Scientist: The target is the CdiI immunity protein domain-containing protein from Actinoplanes.

Target sequence: MDGRPAVERVADALLAALPDFDYVYSNNIEAYDRFSPGLFFWEVVQATVRSYLGDQDEPDWRSTLDFMESAVRSGSQDERKAVGFHFLWNLPNRGDPGHDLVGELGPELTRILTRMQHGQPVD

Starting minibinder: MIDFDLMPYFLLAYELLKILGDKDKVLKEVNKLARKESKPTISYDTFYEQFEDAEKYFKERYNL

Modelled complex:
């Protein structure tokens, strides 16, 4: 448990906090016969964007952003890196549907994303 | 060398390569997942031109 990669710890915490994501985890295991964190968070982002755009009610995008903000505030440096690498970097690009979601990020998520966009390490 | 707007595709490819072991299969799966979400696909030429550089970037910057 404690020796798991940070991305797996964040995923477990997300599923505990927002069980509406259980179908994403189950589909990941079923499709690939093991947990793939990058594929899991790809789907987490897509579901969050669909919720933001009104195309899906659950999981709720606001609750998801609140979770991620809390995770980076209270988490280890490697958990902040995992959120940046696997969640923030997957958010829609400028000009794509749902990019305005970037404007809804809390202050720590915004700080991390800004550093990544300028080629700076996640601290 | 790397189009950072394509980074989500390369992240997905990086993870899929661990599972599928074959870059042609990886590209096919990446594009399947992109189409499922109504996102543009990535071309063969762009993928093979840039993916190795993206792999190096991930390993160097994020210890992946």
């Amino acid at each position: 448990m404690d020796g798991r990669p940070a991305v797996e710890r964040v995923a477990d915490a997300l599923l505990a906090a927002l069980p509406d994501f259980d179908y994403v985890y189950s589909n990941n295991i079923e499709a690939y016969d093991r947990f793939s964190p990058g594929l899991f968070f790809w789907e987490v982002v897509q579901a969050t964007v669909r919720s933001y755009l009104g195309d899906q009610d659950e999981p709720d995008w606001r609750s998801t952003l609140d979770f991620m903000e809390s995770a980076v505030r209270s988490g280890s440096q490697d958990e902040r890196k995992a959120v940046g690498f696997h969640f923030l970097w997957n958010l829609p690009n400028r000009g794509d549907p749902g990019h305005d979601l970037v404007g809804e990020l809390g202050p720590e998520l915004t700080r991390i994303l800004t550093r990544m966009q300028h080629g700076q390490p996640v601290d | 060398m790397i189009d950072f707007d394509l980074m989500p595709y390369f992240l997905l490819a990086y993870e899929l390569l661990k599972i599928l072991g074959d870059k042609d299969k990886v590209l096919k799966e990446v594009n399947k997942l992109a189409r499922k979400e109504s996102k543009p696909t990535i071309s063969y030429d762009t993928f093979y031109e840039q993916f190795e550089d993206a792999e190096k970037y991930f390993k160097e910057r994020y210890n992946l």

Colleague: Every structure and effect here is a computed prediction, with no experiment to confirm it.

Scientist: What happens with binder mutations Leu12 to Trp and Arg61 to Asn? Leu12 rests on target Leu39 and Trp42, and Arg61 hydrogen-bonds to the target's Gly119 backbone.

Colleague: The mutant scores below the starting design. It has no reliably placed complex, so crowding by the tryptophan is only a guess.

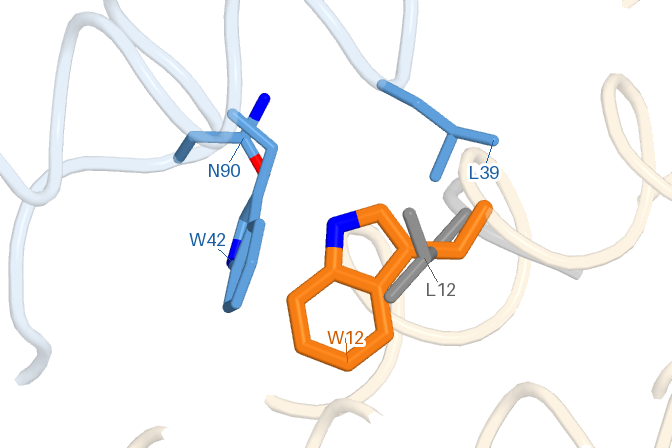
Leu12 to Trp near target Leu39, Trp42 and Asn90, with the old side chain gray, the new one orange and target residues blue. The close-ups each come from a single predicted structure, whose polar contacts are dashed; the discussion ignores those that don't recur across predictions.

Scientist: And Pro8 to Tyr with Tyr62 to Val? The proline meets target Asn90, the tyrosine target Phe85 and Trp89.

Colleague: A predicted loss, again with an uncertain binding position. Added bulk at 8 or lost aromatic surface at 62 could be responsible.

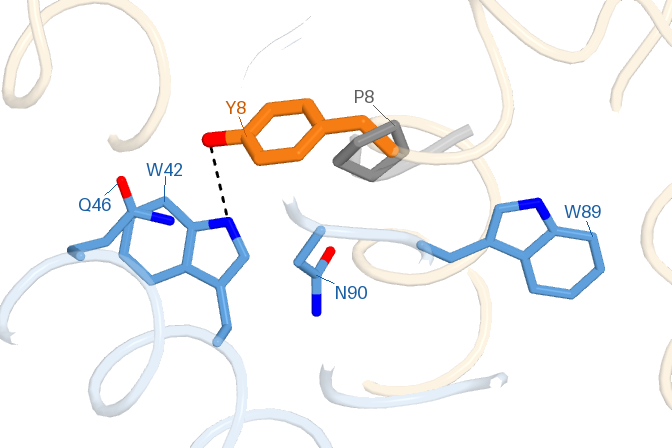
Pro8 to Tyr beside target Trp42, Gln46, Trp89 and Asn90.

Scientist: Suppose Arg61 to Asn comes with Asp5 to Arg. Asp5 touches target Asn93 and makes a backbone hydrogen bond to it.

Colleague: That is a large predicted gain, and both mutations enter the running best. Arg5 still touches target Asn93, while Asn61 makes a backbone hydrogen bond with target Lys81. Arginine may suit this acidic target, though neither mutation is isolated. Since Asn61 is tolerated here, Trp12 probably caused the earlier loss.

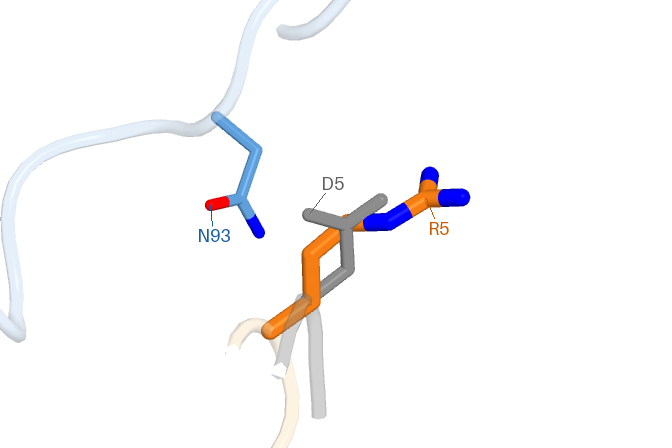
Asp5 to Arg beside target Asn93.

Scientist: From there, what about Pro8 to Val and Leu12 to Val? Pro8 contacts target Asn90, and Leu12 now spans target Gly38, Leu39 and Trp42.

Colleague: The modelled interaction gets much weaker. Val8 adds target Trp42, but Val12 no longer reaches Gly38. Valine is shorter than leucine and a poorer helix former, and either could matter.

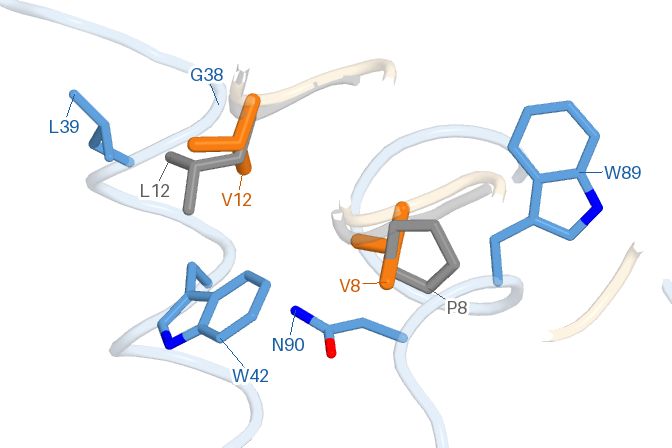
Leu12 to Val and Pro8 to Val, with target Gly38, Leu39, Trp42, Trp89 and Asn90.

Scientist: Take Arg5 to Phe and Glu37 to Lys. Arg5 lies against target Asn93; Glu37 touches target Gln46 and forms a salt bridge with Arg50.

Colleague: It scores far below the running best. Phe5 keeps its contact, and Lys37 bridges to target Glu43 while touching Trp42 and Gln46. Those contacts don't explain the loss, though lysine near target Arg50, or losing the charge at 5, might.

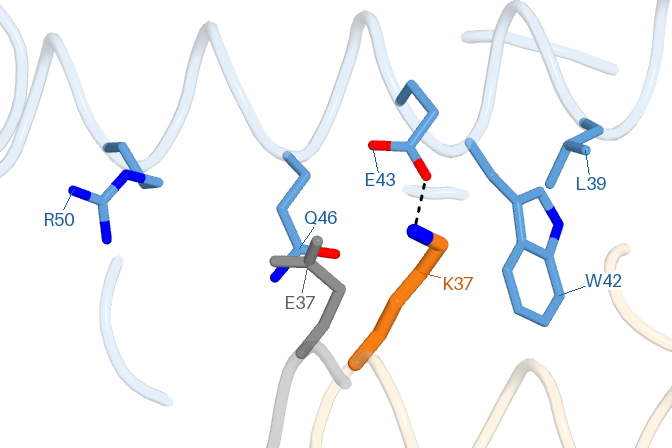
Glu37 to Lys among target Leu39, Trp42, Glu43, Gln46 and Arg50.

Scientist: How do Leu16 to Trp and Tyr57 to Trp fare? Leu16 meets target Tyr32, and Tyr57 target Phe85 and Trp89.

Colleague: The prediction is a loss. Trp57 keeps the same partners, and Trp16 adds target Leu39 and a hydrogen bond to Ser36. But binder Ile19 loses its contact with target Tyr32, and binder Glu29 its hydrogen bond there, perhaps displaced by the large ring.

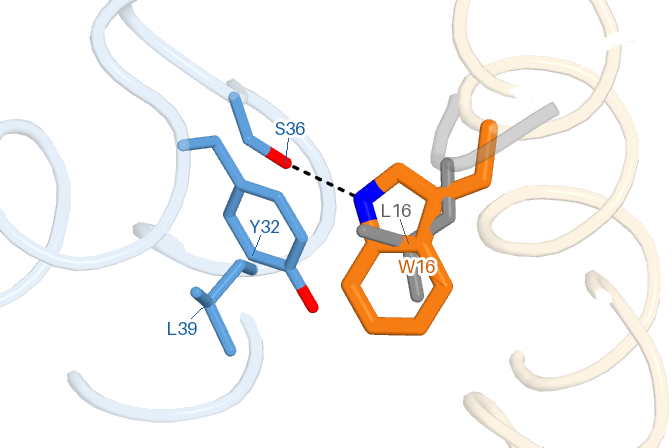
Leu16 to Trp with target Tyr32, Ser36 and Leu39.

Scientist: What of Met7 to Ile with Phe58 to Tyr? Met7 leans on target Trp89, which Phe58 only grazes.

Colleague: A large predicted loss. Ile7 still meets target Trp89, while Tyr58 has no lasting target contact. Flexible methionine may fit that ring better, or the new hydroxyl may disturb the binder's own packing.

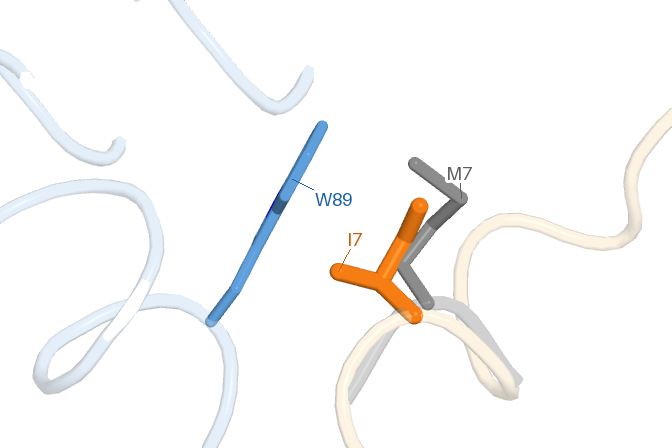
Met7 to Ile against target Trp89.

Scientist: And Met7 to Tyr, at that same tryptophan, plus Glu15 to Leu? Glu15 touches target Gly38 and His86.

Colleague: This mutant scores well below the running best. Tyr7 adds packing and a hydrogen bond to target Phe85's backbone, and Leu15 adds target Leu39. However, binder Glu29 loses its hydrogen bond to target Tyr32, suggesting that the new side chains shift the fit.

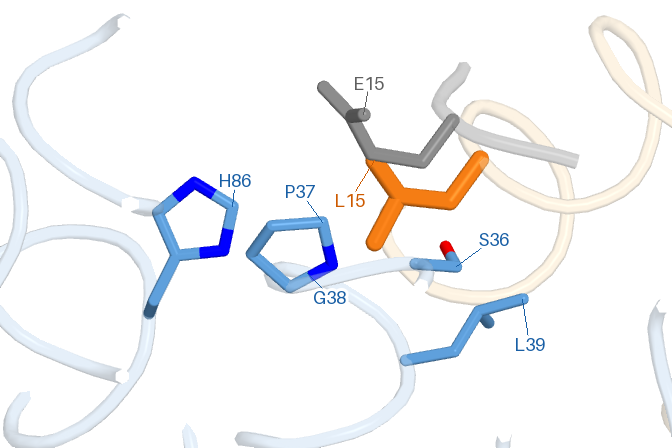
Glu15 to Leu near target Ser36, Pro37, Gly38, Leu39 and His86.

Scientist: What if it is Glu15 to Tyr, with Asn61 to Leu? Asn61 has that backbone bond to target Lys81.

Colleague: The predicted interaction is essentially unchanged, so the running best stays. Tyr15 adds target Pro37 and a hydrogen bond to His86, while Leu61 has no stable target contact. The effects may cancel, or both may be small.

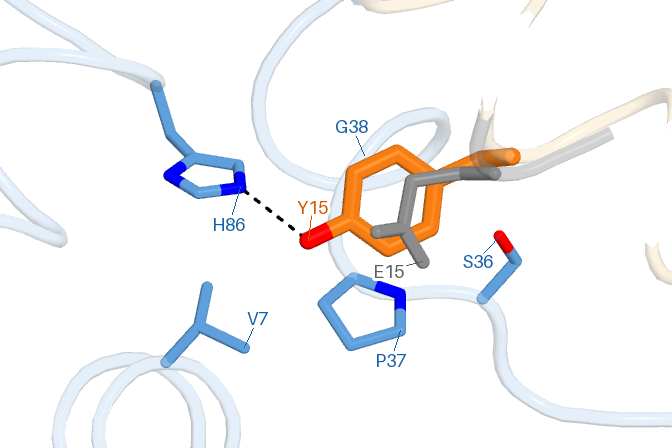
Glu15 to Tyr with target Val7, Ser36, Pro37, Gly38 and His86.

Scientist: Consider Leu11 to Phe and Glu29 to Tyr. Leu11 sits on target Phe85 and His86; Glu29 touches and hydrogen-bonds to target Tyr32.

Colleague: The modelled interaction weakens. Both keep those contacts, and Tyr29 adds target Leu39. Binder Leu16 and Ile19 come off target Tyr32, so the new ring may disrupt packing around it.

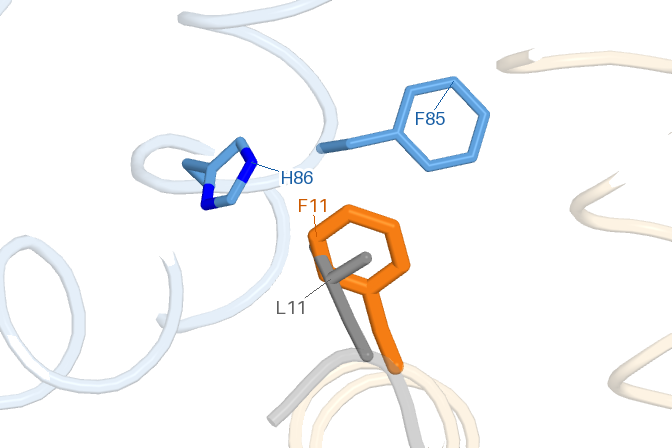
Leu11 to Phe beside target Phe85 and His86.

Scientist: How about Leu33 to Trp and Asn63 to Arg? Leu33 touches target Leu39, and Asn63 has no regular partner.

Colleague: It scores below the running best. Trp33 adds target Ala31 and a hydrogen bond to Tyr32, and Arg63 forms a salt bridge with target Asp78. The added contacts leave the loss unexplained.

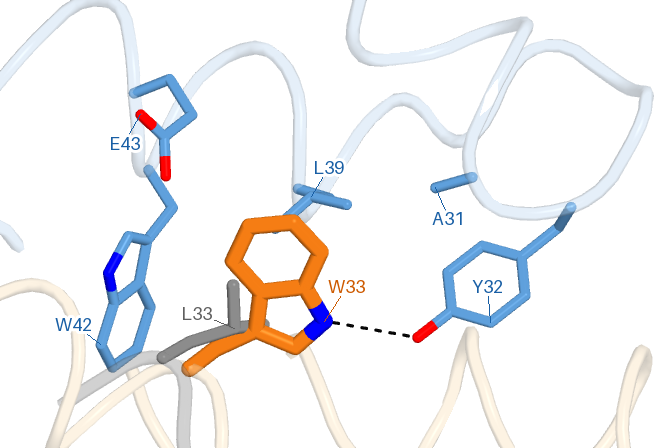
Leu33 to Trp among target Ala31, Tyr32, Leu39, Trp42 and Glu43.

Scientist: And Leu33 to Trp paired with Arg5 to Gly, at the contact with target Asn93?

Colleague: Also a predicted loss. Trp33 again bonds to target Tyr32, while Gly5 hardly reaches Asn93 and may loosen the helix. Both Trp33 mutants pull binder Glu15 out of its packing against target Gly38, which casts suspicion on the tryptophan without isolating it.

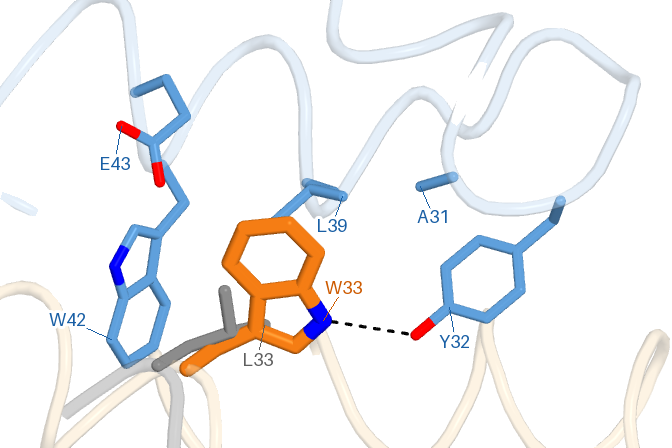
Leu33 to Trp, with target Ala31, Tyr32, Leu39, Trp42 and Glu43 drawn.

Scientist: What about Met7 to Phe with Glu15 to Leu? Their partners are target Trp89 for methionine, Gly38 and His86 for glutamate.

Colleague: The modelled interaction becomes far weaker. Phe7 stays on target Trp89, and Leu15 trades His86 for Leu39. As in the other Leu15 mutant, binder Glu29's bond to target Tyr32 disappears. Both also replace Met7, so the blame can't be separated.

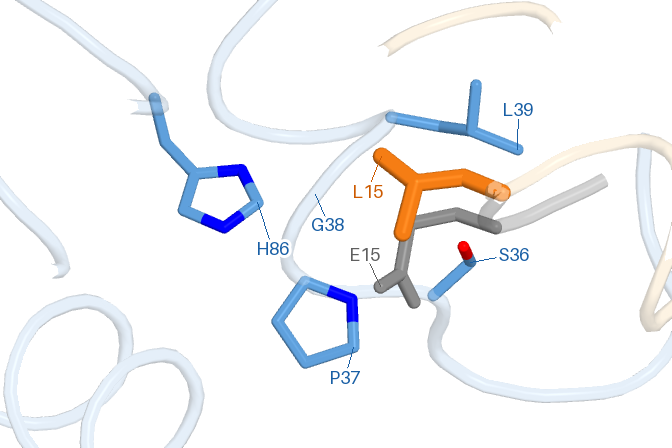
Glu15 to Leu beside target Ser36, Pro37, Gly38, Leu39 and His86.

Scientist: Take Leu12 to Ala and Asn61 to His. Leu12 covers target Gly38, Leu39 and Trp42, and Asn61 bonds to target Lys81.

Colleague: The predicted loss is large. Ala12 retains only target Trp42, and His61 just brushes Lys81. With tryptophan and valine also in losing mutants, leucine appears to be the size this hydrophobic patch suits.

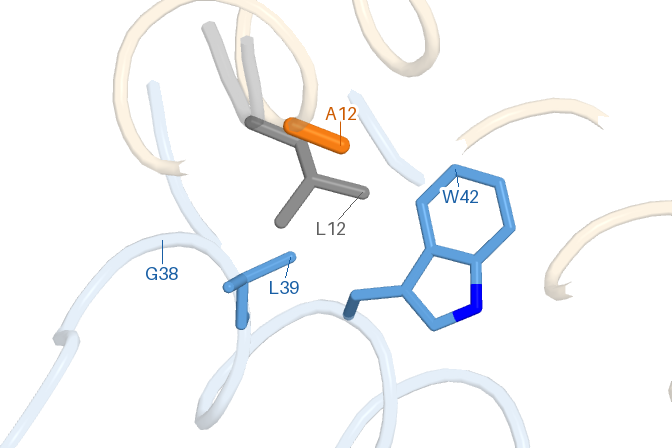
Leu12 to Ala facing target Gly38, Leu39 and Trp42.

Scientist: And Arg5 to Lys with Tyr62 to Phe? Arg5 meets target Asn93; Tyr62 contacts target Lys81, Ala82, Phe85 and His86, hydrogen-bonding to the histidine.

Colleague: That scores below the running best. Lys5 preserves the charge and contact, but Phe62 keeps only target Phe85. The hydroxyl plausibly anchors the ring, although lysine may contribute to the loss.

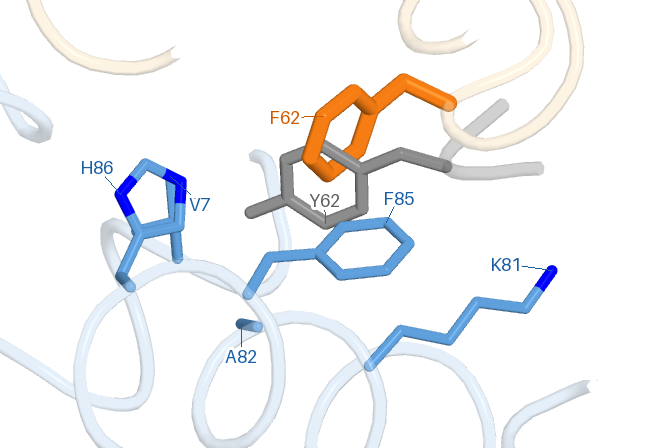
Tyr62 to Phe near target Val7, Lys81, Ala82, Phe85 and His86.

Scientist: What do Tyr14 to Ile and Glu37 to Ala do? Tyr14 has no consistent target contact, while Glu37 touches target Gln46 and pairs with Arg50.

Colleague: They give a predicted gain and join the running best. Ile14 stays off the target, and Ala37 keeps Gln46, so the salt bridge is dispensable here. Binder Glu15 now hydrogen-bonds to the target's Gly38 backbone. A small, neutral residue may suit a spot between target Glu43 and Arg50, but Ile14 could also help indirectly.

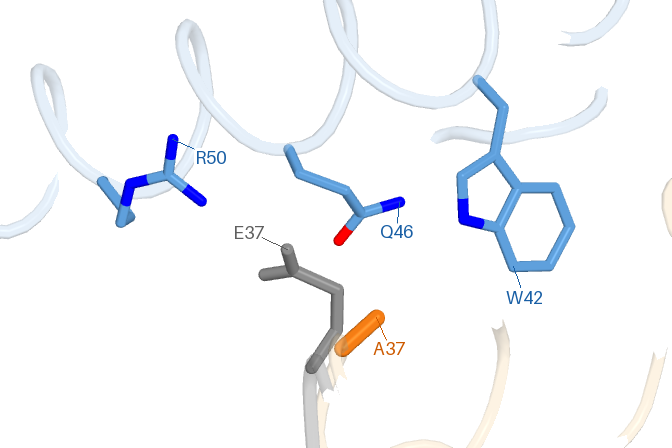
Glu37 to Ala with target Trp42, Gln46 and Arg50.

Scientist: Then Glu15 to Ala and Lys36 to Arg? Glu15 now touches target Ser36, Pro37 and Gly38 and bonds to the backbone of Gly38 and Leu39. Lys36 has no firm partner.

Colleague: The modelled interaction gets stronger, and both are carried forward. Ala15 touches only target Gly38, and Arg36 has no stable contact. Alanine favors helices and may avoid the cost of burying a charge, though its share of the gain is unknown.

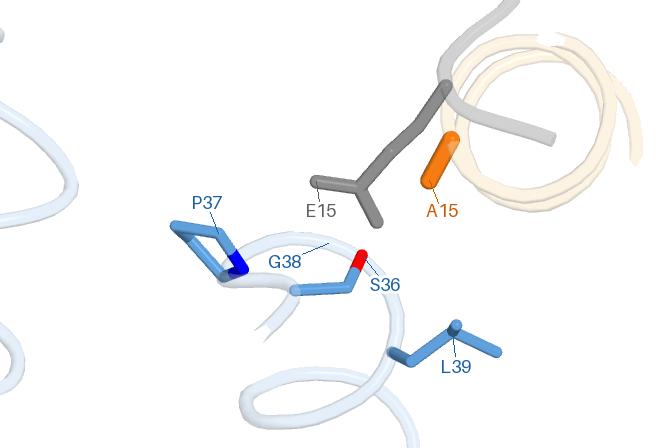
Glu15 to Ala near target Ser36, Pro37, Gly38 and Leu39.

Scientist: And Ala15 to Val with Ile19 to Val? Ala15 sits on target Gly38, and Ile19 on target Tyr32 and Arg34.

Colleague: A predicted loss. Val15 adds target Leu39, as Leu15 did, while Val19 loses Arg34. Branching at 15 or shorter reach at 19 may be the cause.

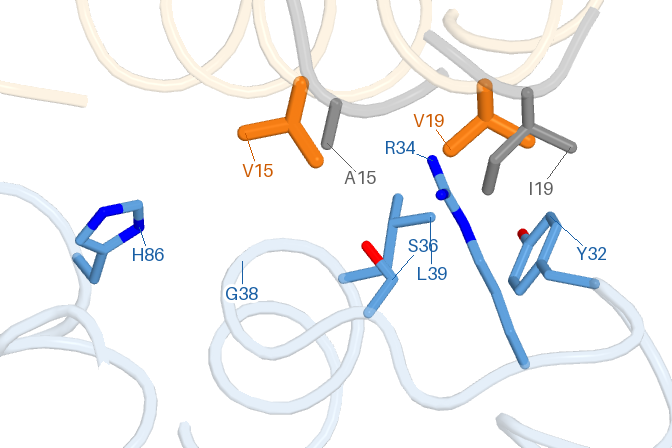
Ile19 to Val and Ala15 to Val, with target Tyr32, Arg34, Ser36, Gly38, Leu39 and His86.

Scientist: Which design is best overall?

Colleague: The one carrying Arg5, Ile14, Ala15, Arg36, Ala37 and Asn61. It scores far above the start, with a confidently predicted interface.

Final sequence: MIDFRLMPYFLLAIALLKILGDKDKVLKEVNKLARRASKPTISYDTFYEQFEDAEKYFKENYNL

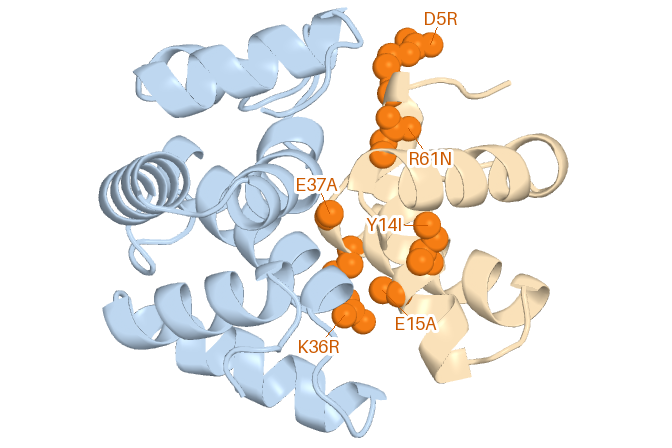
The final complex, target pale blue and binder pale orange, with side chains that differ from the start as orange spheres.

Scientist: So what does this target want from a binder?

Colleague: The predictions favor closely fitted hydrophobic side chains along the first helix. Binder Phe4 and Met7 meet target Trp89, Pro8 meets Asn90, Leu11 covers Phe85 and His86, and Leu12 covers Leu39 and Trp42. Around target Tyr32, they favor binder Leu16, Ile19 and a hydrogen bond from Glu29. Binder aromatics at 57, 58 and 62 cover target Phe85, with Tyr62 also bonding to His86.

They also favor alanine at binder positions 15 and 37 and arginine at 5, though every mutation comes paired with another. They discourage replacing Met7, resizing Leu12, dropping Tyr62's hydroxyl, or putting large rings at 16, 29 or 33, even when those add contacts.